# Antibody Fv mutations at the interface with a DUF86 domain-containing protein

The target is a DUF86 domain-containing protein from Actinomycetes.

Target sequence: MRRDPRTYLWDALRAVELLAEFSSGKTFADYEADAMLRSAVERQFEIVGEALNNLSKVSPYLAASMPDLPRVVASATS

Starting Fv, numbered sequentially along each chain: VH: QVQLQQSGPELVRPGVSVKISCKGSGYTLTYEISHWVKQSHAESLEWIGVIIHSIRRANYNQKFKDKATMTVDISSSTAYLELARLTSEDSAIYYCARPYDPETEFGYWGQGTLVTVSS VL: DIVMTQTPKFLLVSAGDKVTITCKASQSIEEFLTWYQQKPGQSPKLLIYYASTRYAGVPDRFTGSGYGTDFTFTISTVQAEDLAVYFCQQLQSIPLTFGGGTKVEIK

All structures and binding outcomes here are computed predictions, not experimental measurements.

## Trial 1: VL Q92E

VL Q92E, in CDR-L3, leaves predicted affinity about level with the parent, the best design so far. Glutamate gives up the glutamine's packing on target P60 but keeps the hydrogen bond to target Y61, which joins the two backbones and needs no particular side chain. VH P99 gains contact with target R6. The starting design remains the parent.

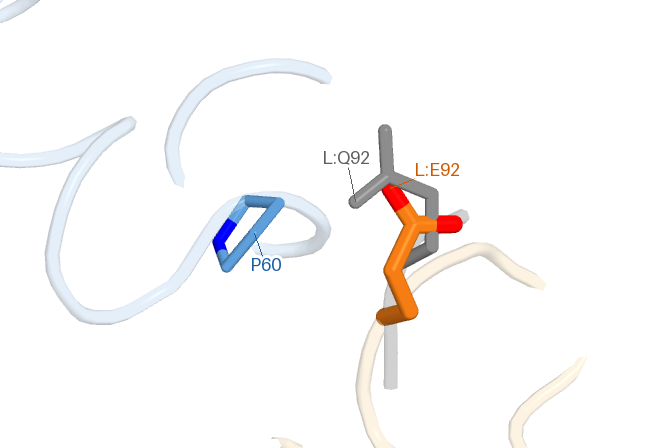
VL Q92E beside target P60, with the old side chain in gray, the new one in orange and the target in blue. Each close-up shows one of several predicted models, with close polar atoms joined by dashes; the text follows the consensus of the predictions, so the two can differ.

## Trial 2: VL I94P

With VL I94P in CDR-L3, the modelled interaction is essentially unchanged. Proline packs on target Y61 as isoleucine does, suggesting that either nonpolar residue serves. VL L91 loses contact with that ring, and the hydrogen bond from VH N59 shifts from the backbone of target S65 to its side chain. The mutation is not kept.

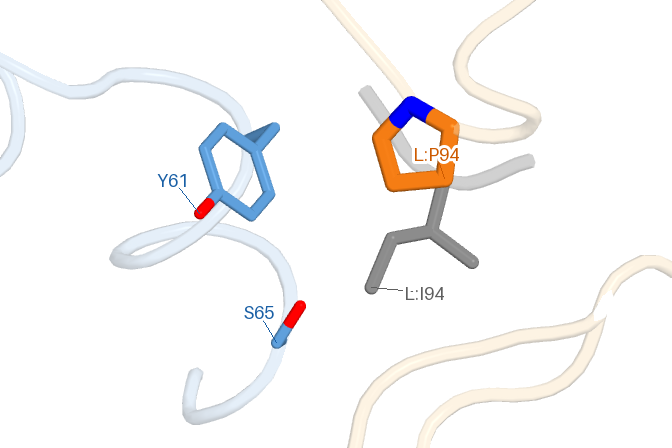
VL I94P with target Y61 and S65.

## Trial 3: VL L91F

VL L91F, also in CDR-L3, has little effect on predicted affinity. Leucine and phenylalanine both lie against target Y61, so the site appears to accept an aromatic ring without rewarding it. The parent retains leucine.

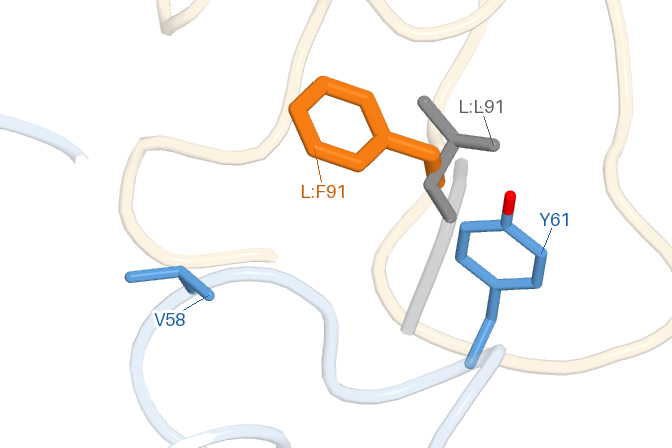
VL L91F with target V58 and Y61.

## Trial 4: VH Y31M

VH Y31M, in CDR-H1, is predicted neither to stabilize nor to destabilize the complex appreciably. Tyrosine packs on target W10, whereas methionine finds no lasting partner. Elsewhere, VL E31 and Y50 release target R2 and VH P102 trades target D4 for L55, while VH D101 and E103 reach target R6 and P5. These gains may offset the losses, and the parent stands.

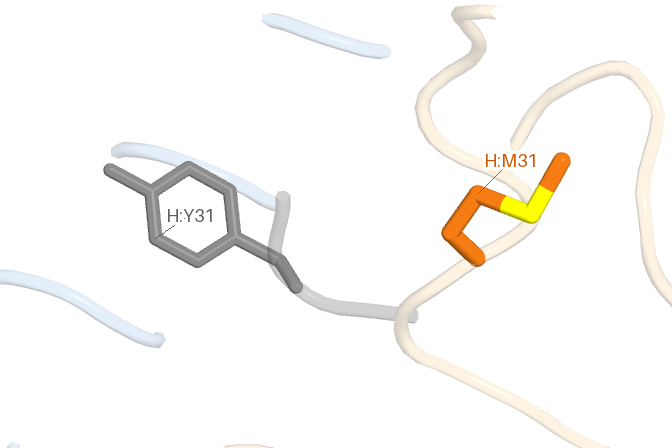
VH Y31M, with the old binder laid onto the new pose and no target residue close enough to draw.

## Trial 5: VH E105F

Predicted affinity falls sharply with VH E105F in CDR-H3. The parent's glutamate hydrogen-bonds to target S59 and Y61 and packs against the latter. A phenyl ring cannot accept those bonds and may be too bulky for the space. This explanation rests on the parent alone, since the variant cannot be placed reliably on the target. Glutamate stays.

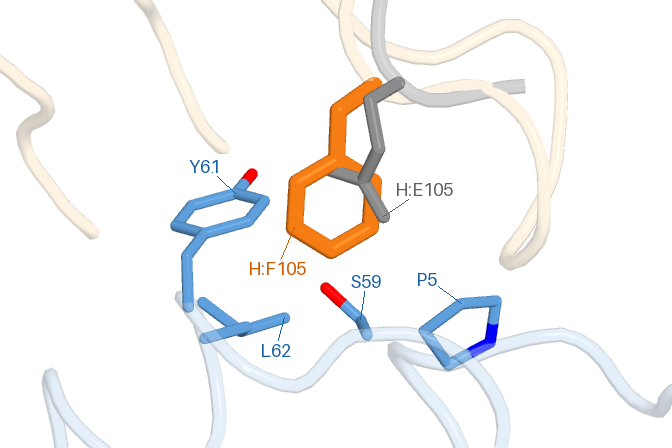
VH E105F laid onto the parent's pose, with target P5, S59, Y61 and L62.

## Trial 6: VL F32E

VL F32E, in CDR-L1, makes the modelled interaction much weaker, and no dependable binding arrangement emerges. In the parent, phenylalanine covers target V58 and P60. Glutamate probably fails to replace that hydrophobic cover and brings a charge to a surface that cannot compensate it. The mutation is discarded.

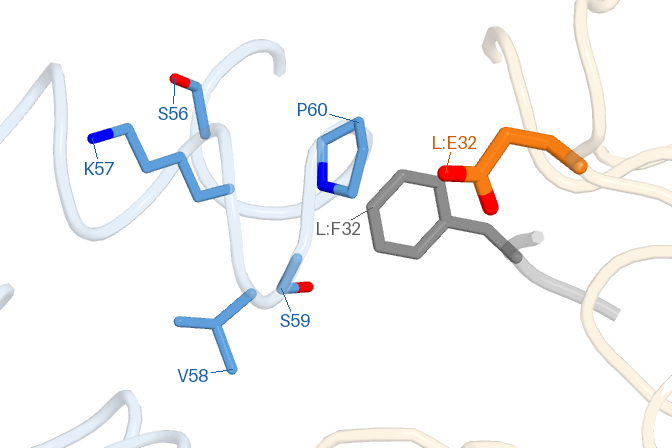
VL F32E with target K57, V58, S59 and P60.

## Trial 7: VH R57H

VH R57H, in CDR-H2, is predicted to stabilize the complex. Arginine only grazes target S65, P67 and D68. Histidine packs on target P67 and hydrogen-bonds to the backbone of target S65, so a compact ring seems to fit this stretch better than a long, flexible side chain. This variant becomes the parent.

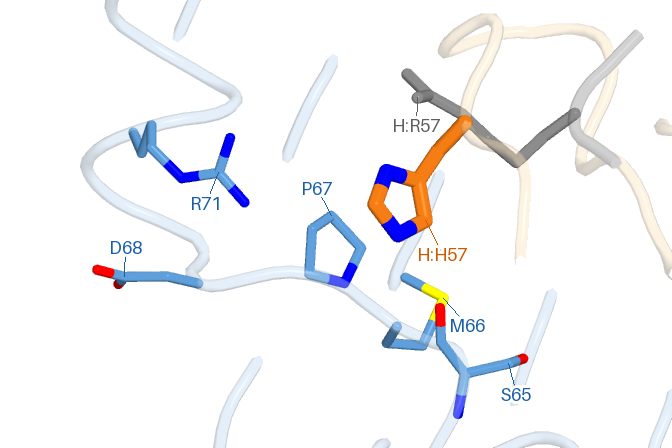
VH R57H with target S65, M66, P67, D68 and R71.

## Trial 8: VH Y100S

VH Y100S, in CDR-H3, holds predicted affinity near the parent's. The tyrosine's backbone hydrogen bond to target R6 gives way to a glancing contact, and VH P102 leaves target D4. However, VH E32 forms a salt bridge with target R6 and VH P99 packs against it, which may compensate. The tyrosine ring appears dispensable, but serine is not adopted.

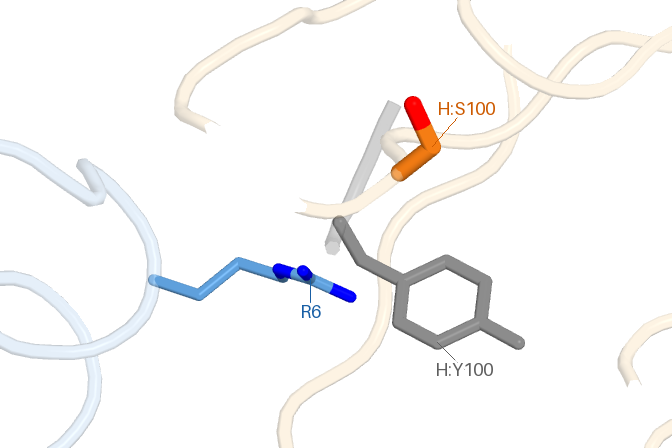
VH Y100S near target R6, with the old binder laid onto the new pose.

## Trial 9: VL L96F

The CDR-L3 mutation VL L96F is predicted to destabilize the complex severely. Leucine packs on target Y61, among several binder side chains that surround this ring. Phenylalanine may crowd that space, although the variant's placement is too uncertain to confirm a clash. The parent is unchanged.

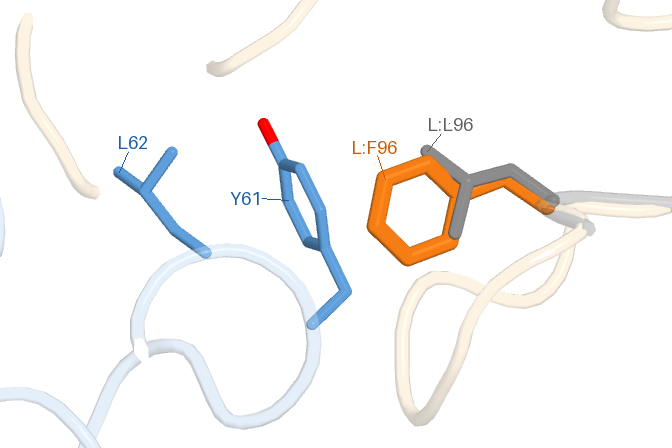
VL L96F laid onto the parent's pose, with target Y61 and L62.

## Trial 10: VH P102G/E103T

The modelled interaction gets stronger with VH P102G/E103T in CDR-H3. Proline packs on target D4 and R6, while glycine hydrogen-bonds to target D4 through its backbone. At VH 103, a glutamate with no steady partner becomes a threonine that brushes target D4, P5 and R6.

VH T104 now packs on target P5, and VH Y31 gains packing on target R14 and a backbone hydrogen bond to target W10. The bond from VH Y100 to target R6 is lost, as is VL I94's contact with target Y61. A more flexible, less acidic loop may settle better beside target D4, but neither mutation can be credited alone. Both are carried forward.

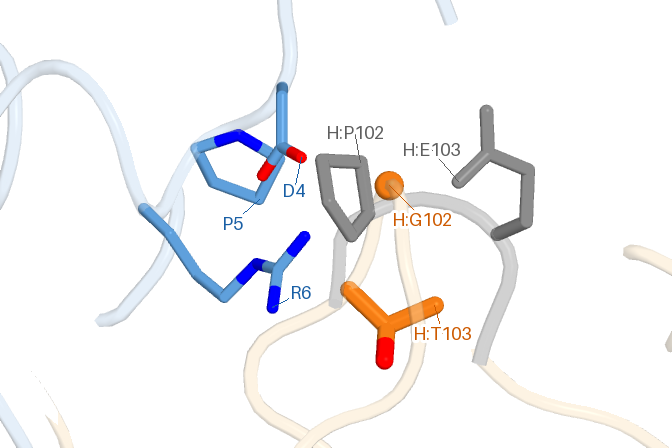
VH P102G/E103T with target D4, P5 and R6.

## Trial 11: VH Y100G

Predicted affinity rises with VH Y100G in CDR-H3. In this parent, tyrosine makes only marginal contact with target R6, and glycine restores the backbone hydrogen bond. Serine brings no gain in the earlier loop, so the benefit may depend on glycine's conformational freedom or on the nearby mutations, rather than on small size alone. The variant is the new parent.

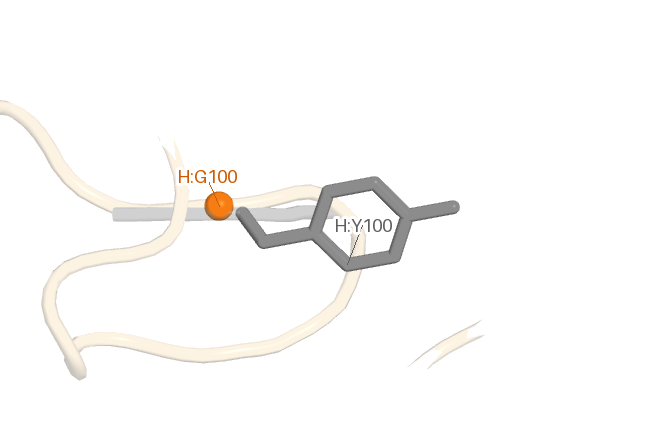
VH Y100G, with no target residue close enough to draw.

## Trial 12: VH H57Y

VH H57Y makes no clear difference to the modelled interaction. In this parent, the CDR-H2 histidine packs on target P67 without its earlier hydrogen bond, and tyrosine packs there too. Ring packing on the proline is therefore the likely advantage over arginine. Histidine is retained.

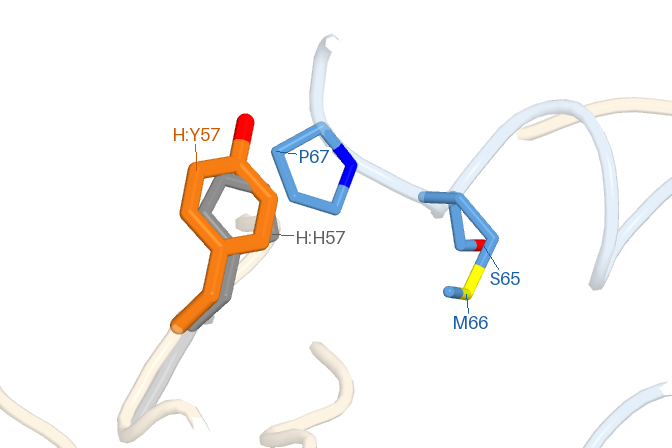
VH H57Y with target S65, M66 and P67.

## Trial 13: VH H35K

With VH H35K in CDR-H1, the modelled interaction gets weaker. Histidine both packs on target Y61 and hydrogen-bonds to it, while lysine keeps no stable target contact. A flexible, charged chain is probably a poor substitute for a rigid polar ring here. VH P99 also loses target R6, although VL Y50 gains packing on target V58. The mutation is dropped.

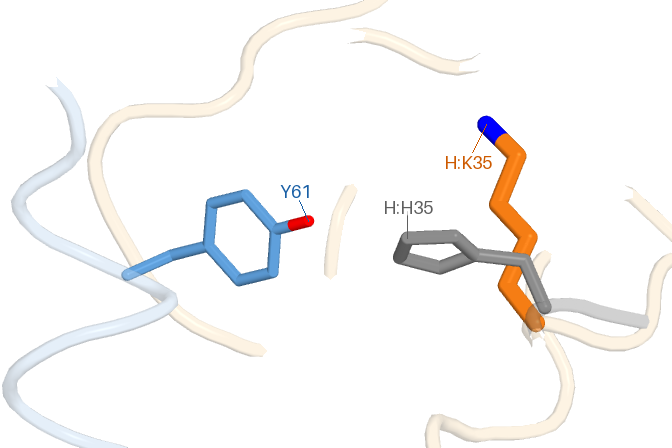
VH H35K with target Y61.

## Trial 14: VL T53K

Predicted affinity hardly moves with VL T53K in CDR-L2. Neither threonine nor lysine engages the target consistently, which suggests that the position lies outside the working interface. The parent keeps threonine.

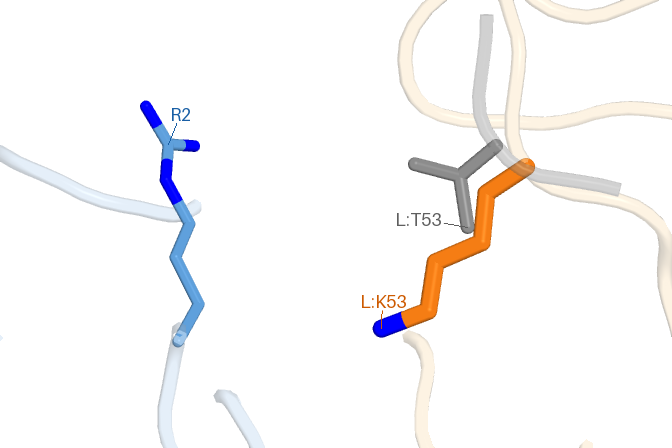
VL T53K with target R2.

## Trial 15: VH S54N/VL L91I

VH S54N/VL L91I, spanning CDR-H2 and CDR-L3, lowers predicted affinity. Asparagine packs on target L13, which serine only skims, and isoleucine preserves leucine's contact with target Y61. VH Y31 gains packing on target E17, while VH T104 stops packing on target S59. These contacts do not clearly explain the decline, and neither mutation is tested alone. Neither is kept.

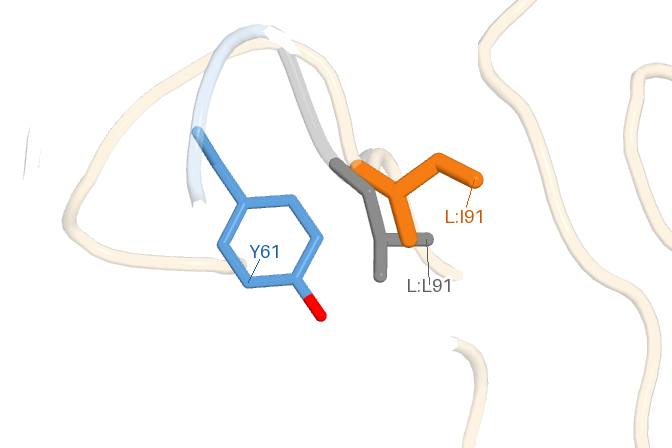
VL L91I with target Y61.

## Trial 16: VH F106L

For VH F106L in CDR-H3, the modelled interaction is about as strong as the parent's. Phenylalanine makes only slight contact with target Y61, and leucine makes none that persists, so this contact seems to contribute little. The parent carries on unchanged.

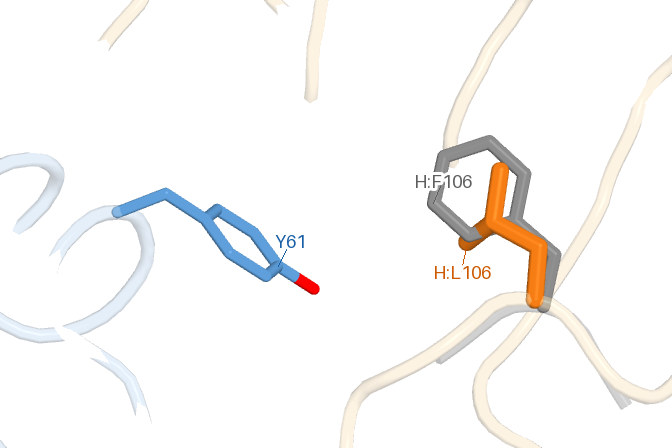
VH F106L with target Y61.

## Trial 17: VH N59T/VL L96V

VH N59T/VL L96V, in CDR-H2 and CDR-L3, leaves the predicted stability of the complex much the same. Threonine reproduces asparagine's packing on target S65 and its hydrogen bond to that residue's backbone. Valine still packs on target Y61, consistent with a site that accepts a smaller side chain more readily than phenylalanine. The backbone bond to target Y61 passes from VL Q92 to VL L91, and VL I94 gains packing on target Y61 and A64. The pair is not adopted.

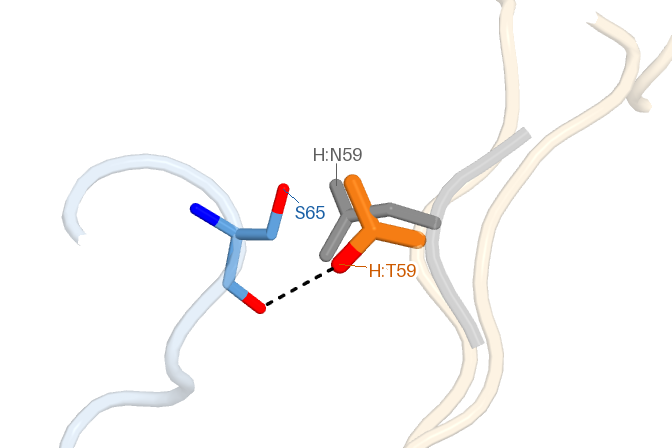
VH N59T with target S65.

## Final design

The best design is the variant from trial 11, carrying VH R57H/Y100G/P102G/E103T with VL unchanged. Its predicted affinity is far higher than that of the starting Fv, and its interface is modelled with confidence.

Final sequence: VH: QVQLQQSGPELVRPGVSVKISCKGSGYTLTYEISHWVKQSHAESLEWIGVIIHSIRHANYNQKFKDKATMTVDISSSTAYLELARLTSEDSAIYYCARPGDGTTEFGYWGQGTLVTVSS VL: DIVMTQTPKFLLVSAGDKVTITCKASQSIEEFLTWYQQKPGQSPKLLIYYASTRYAGVPDRFTGSGYGTDFTFTISTVQAEDLAVYFCQQLQSIPLTFGGGTKVEIK

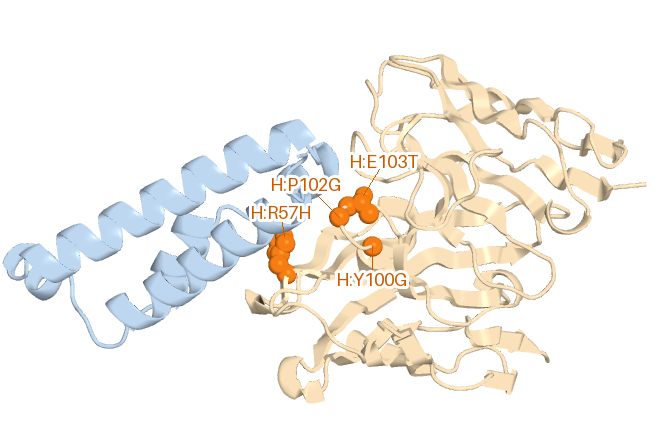
The whole final complex, with the target in pale blue, the binder in pale orange and side chains that differ from the start as orange spheres.

## What the predictions favor

The predictions favor a close fit around target Y61, with a polar ring at VH H35 and nonpolar side chains at VL L91 and L96. VL 91 tolerates phenylalanine, whereas VL 96 appears to need a modest aliphatic residue. Beside this site, target V58 and P60 favor the hydrophobic cover of VL F32, with backbone hydrogen bonds from VL Q92 to target Y61 and a bond from VL Y50 to the backbone of target V58.

Near target D4, P5 and R6, the models prefer a flexible CDR-H3, with glycine at VH 100 and the glycine–threonine pair at VH 102 and 103. VH T104 packs on target P5, R6, S59 and L62 and hydrogen-bonds to target S59 and Y61. VH E105 bonds to that same pair at the start, but is not among the final design's contacts.

Target P67 favors a ring at VH 57, either histidine or tyrosine, and target S65 suits a small hydrogen-bonding residue at VH 59. VH L29, Y31, I33, I52 and I55 together supply nonpolar packing across target W10, L13, L62 and M66, although most of these positions are untested.

The predictions argue most strongly against phenylalanine at VH 105 or VL 96 and glutamate at VL 32. They also disfavor lysine at VH 35 and the combination VH S54N/VL L91I.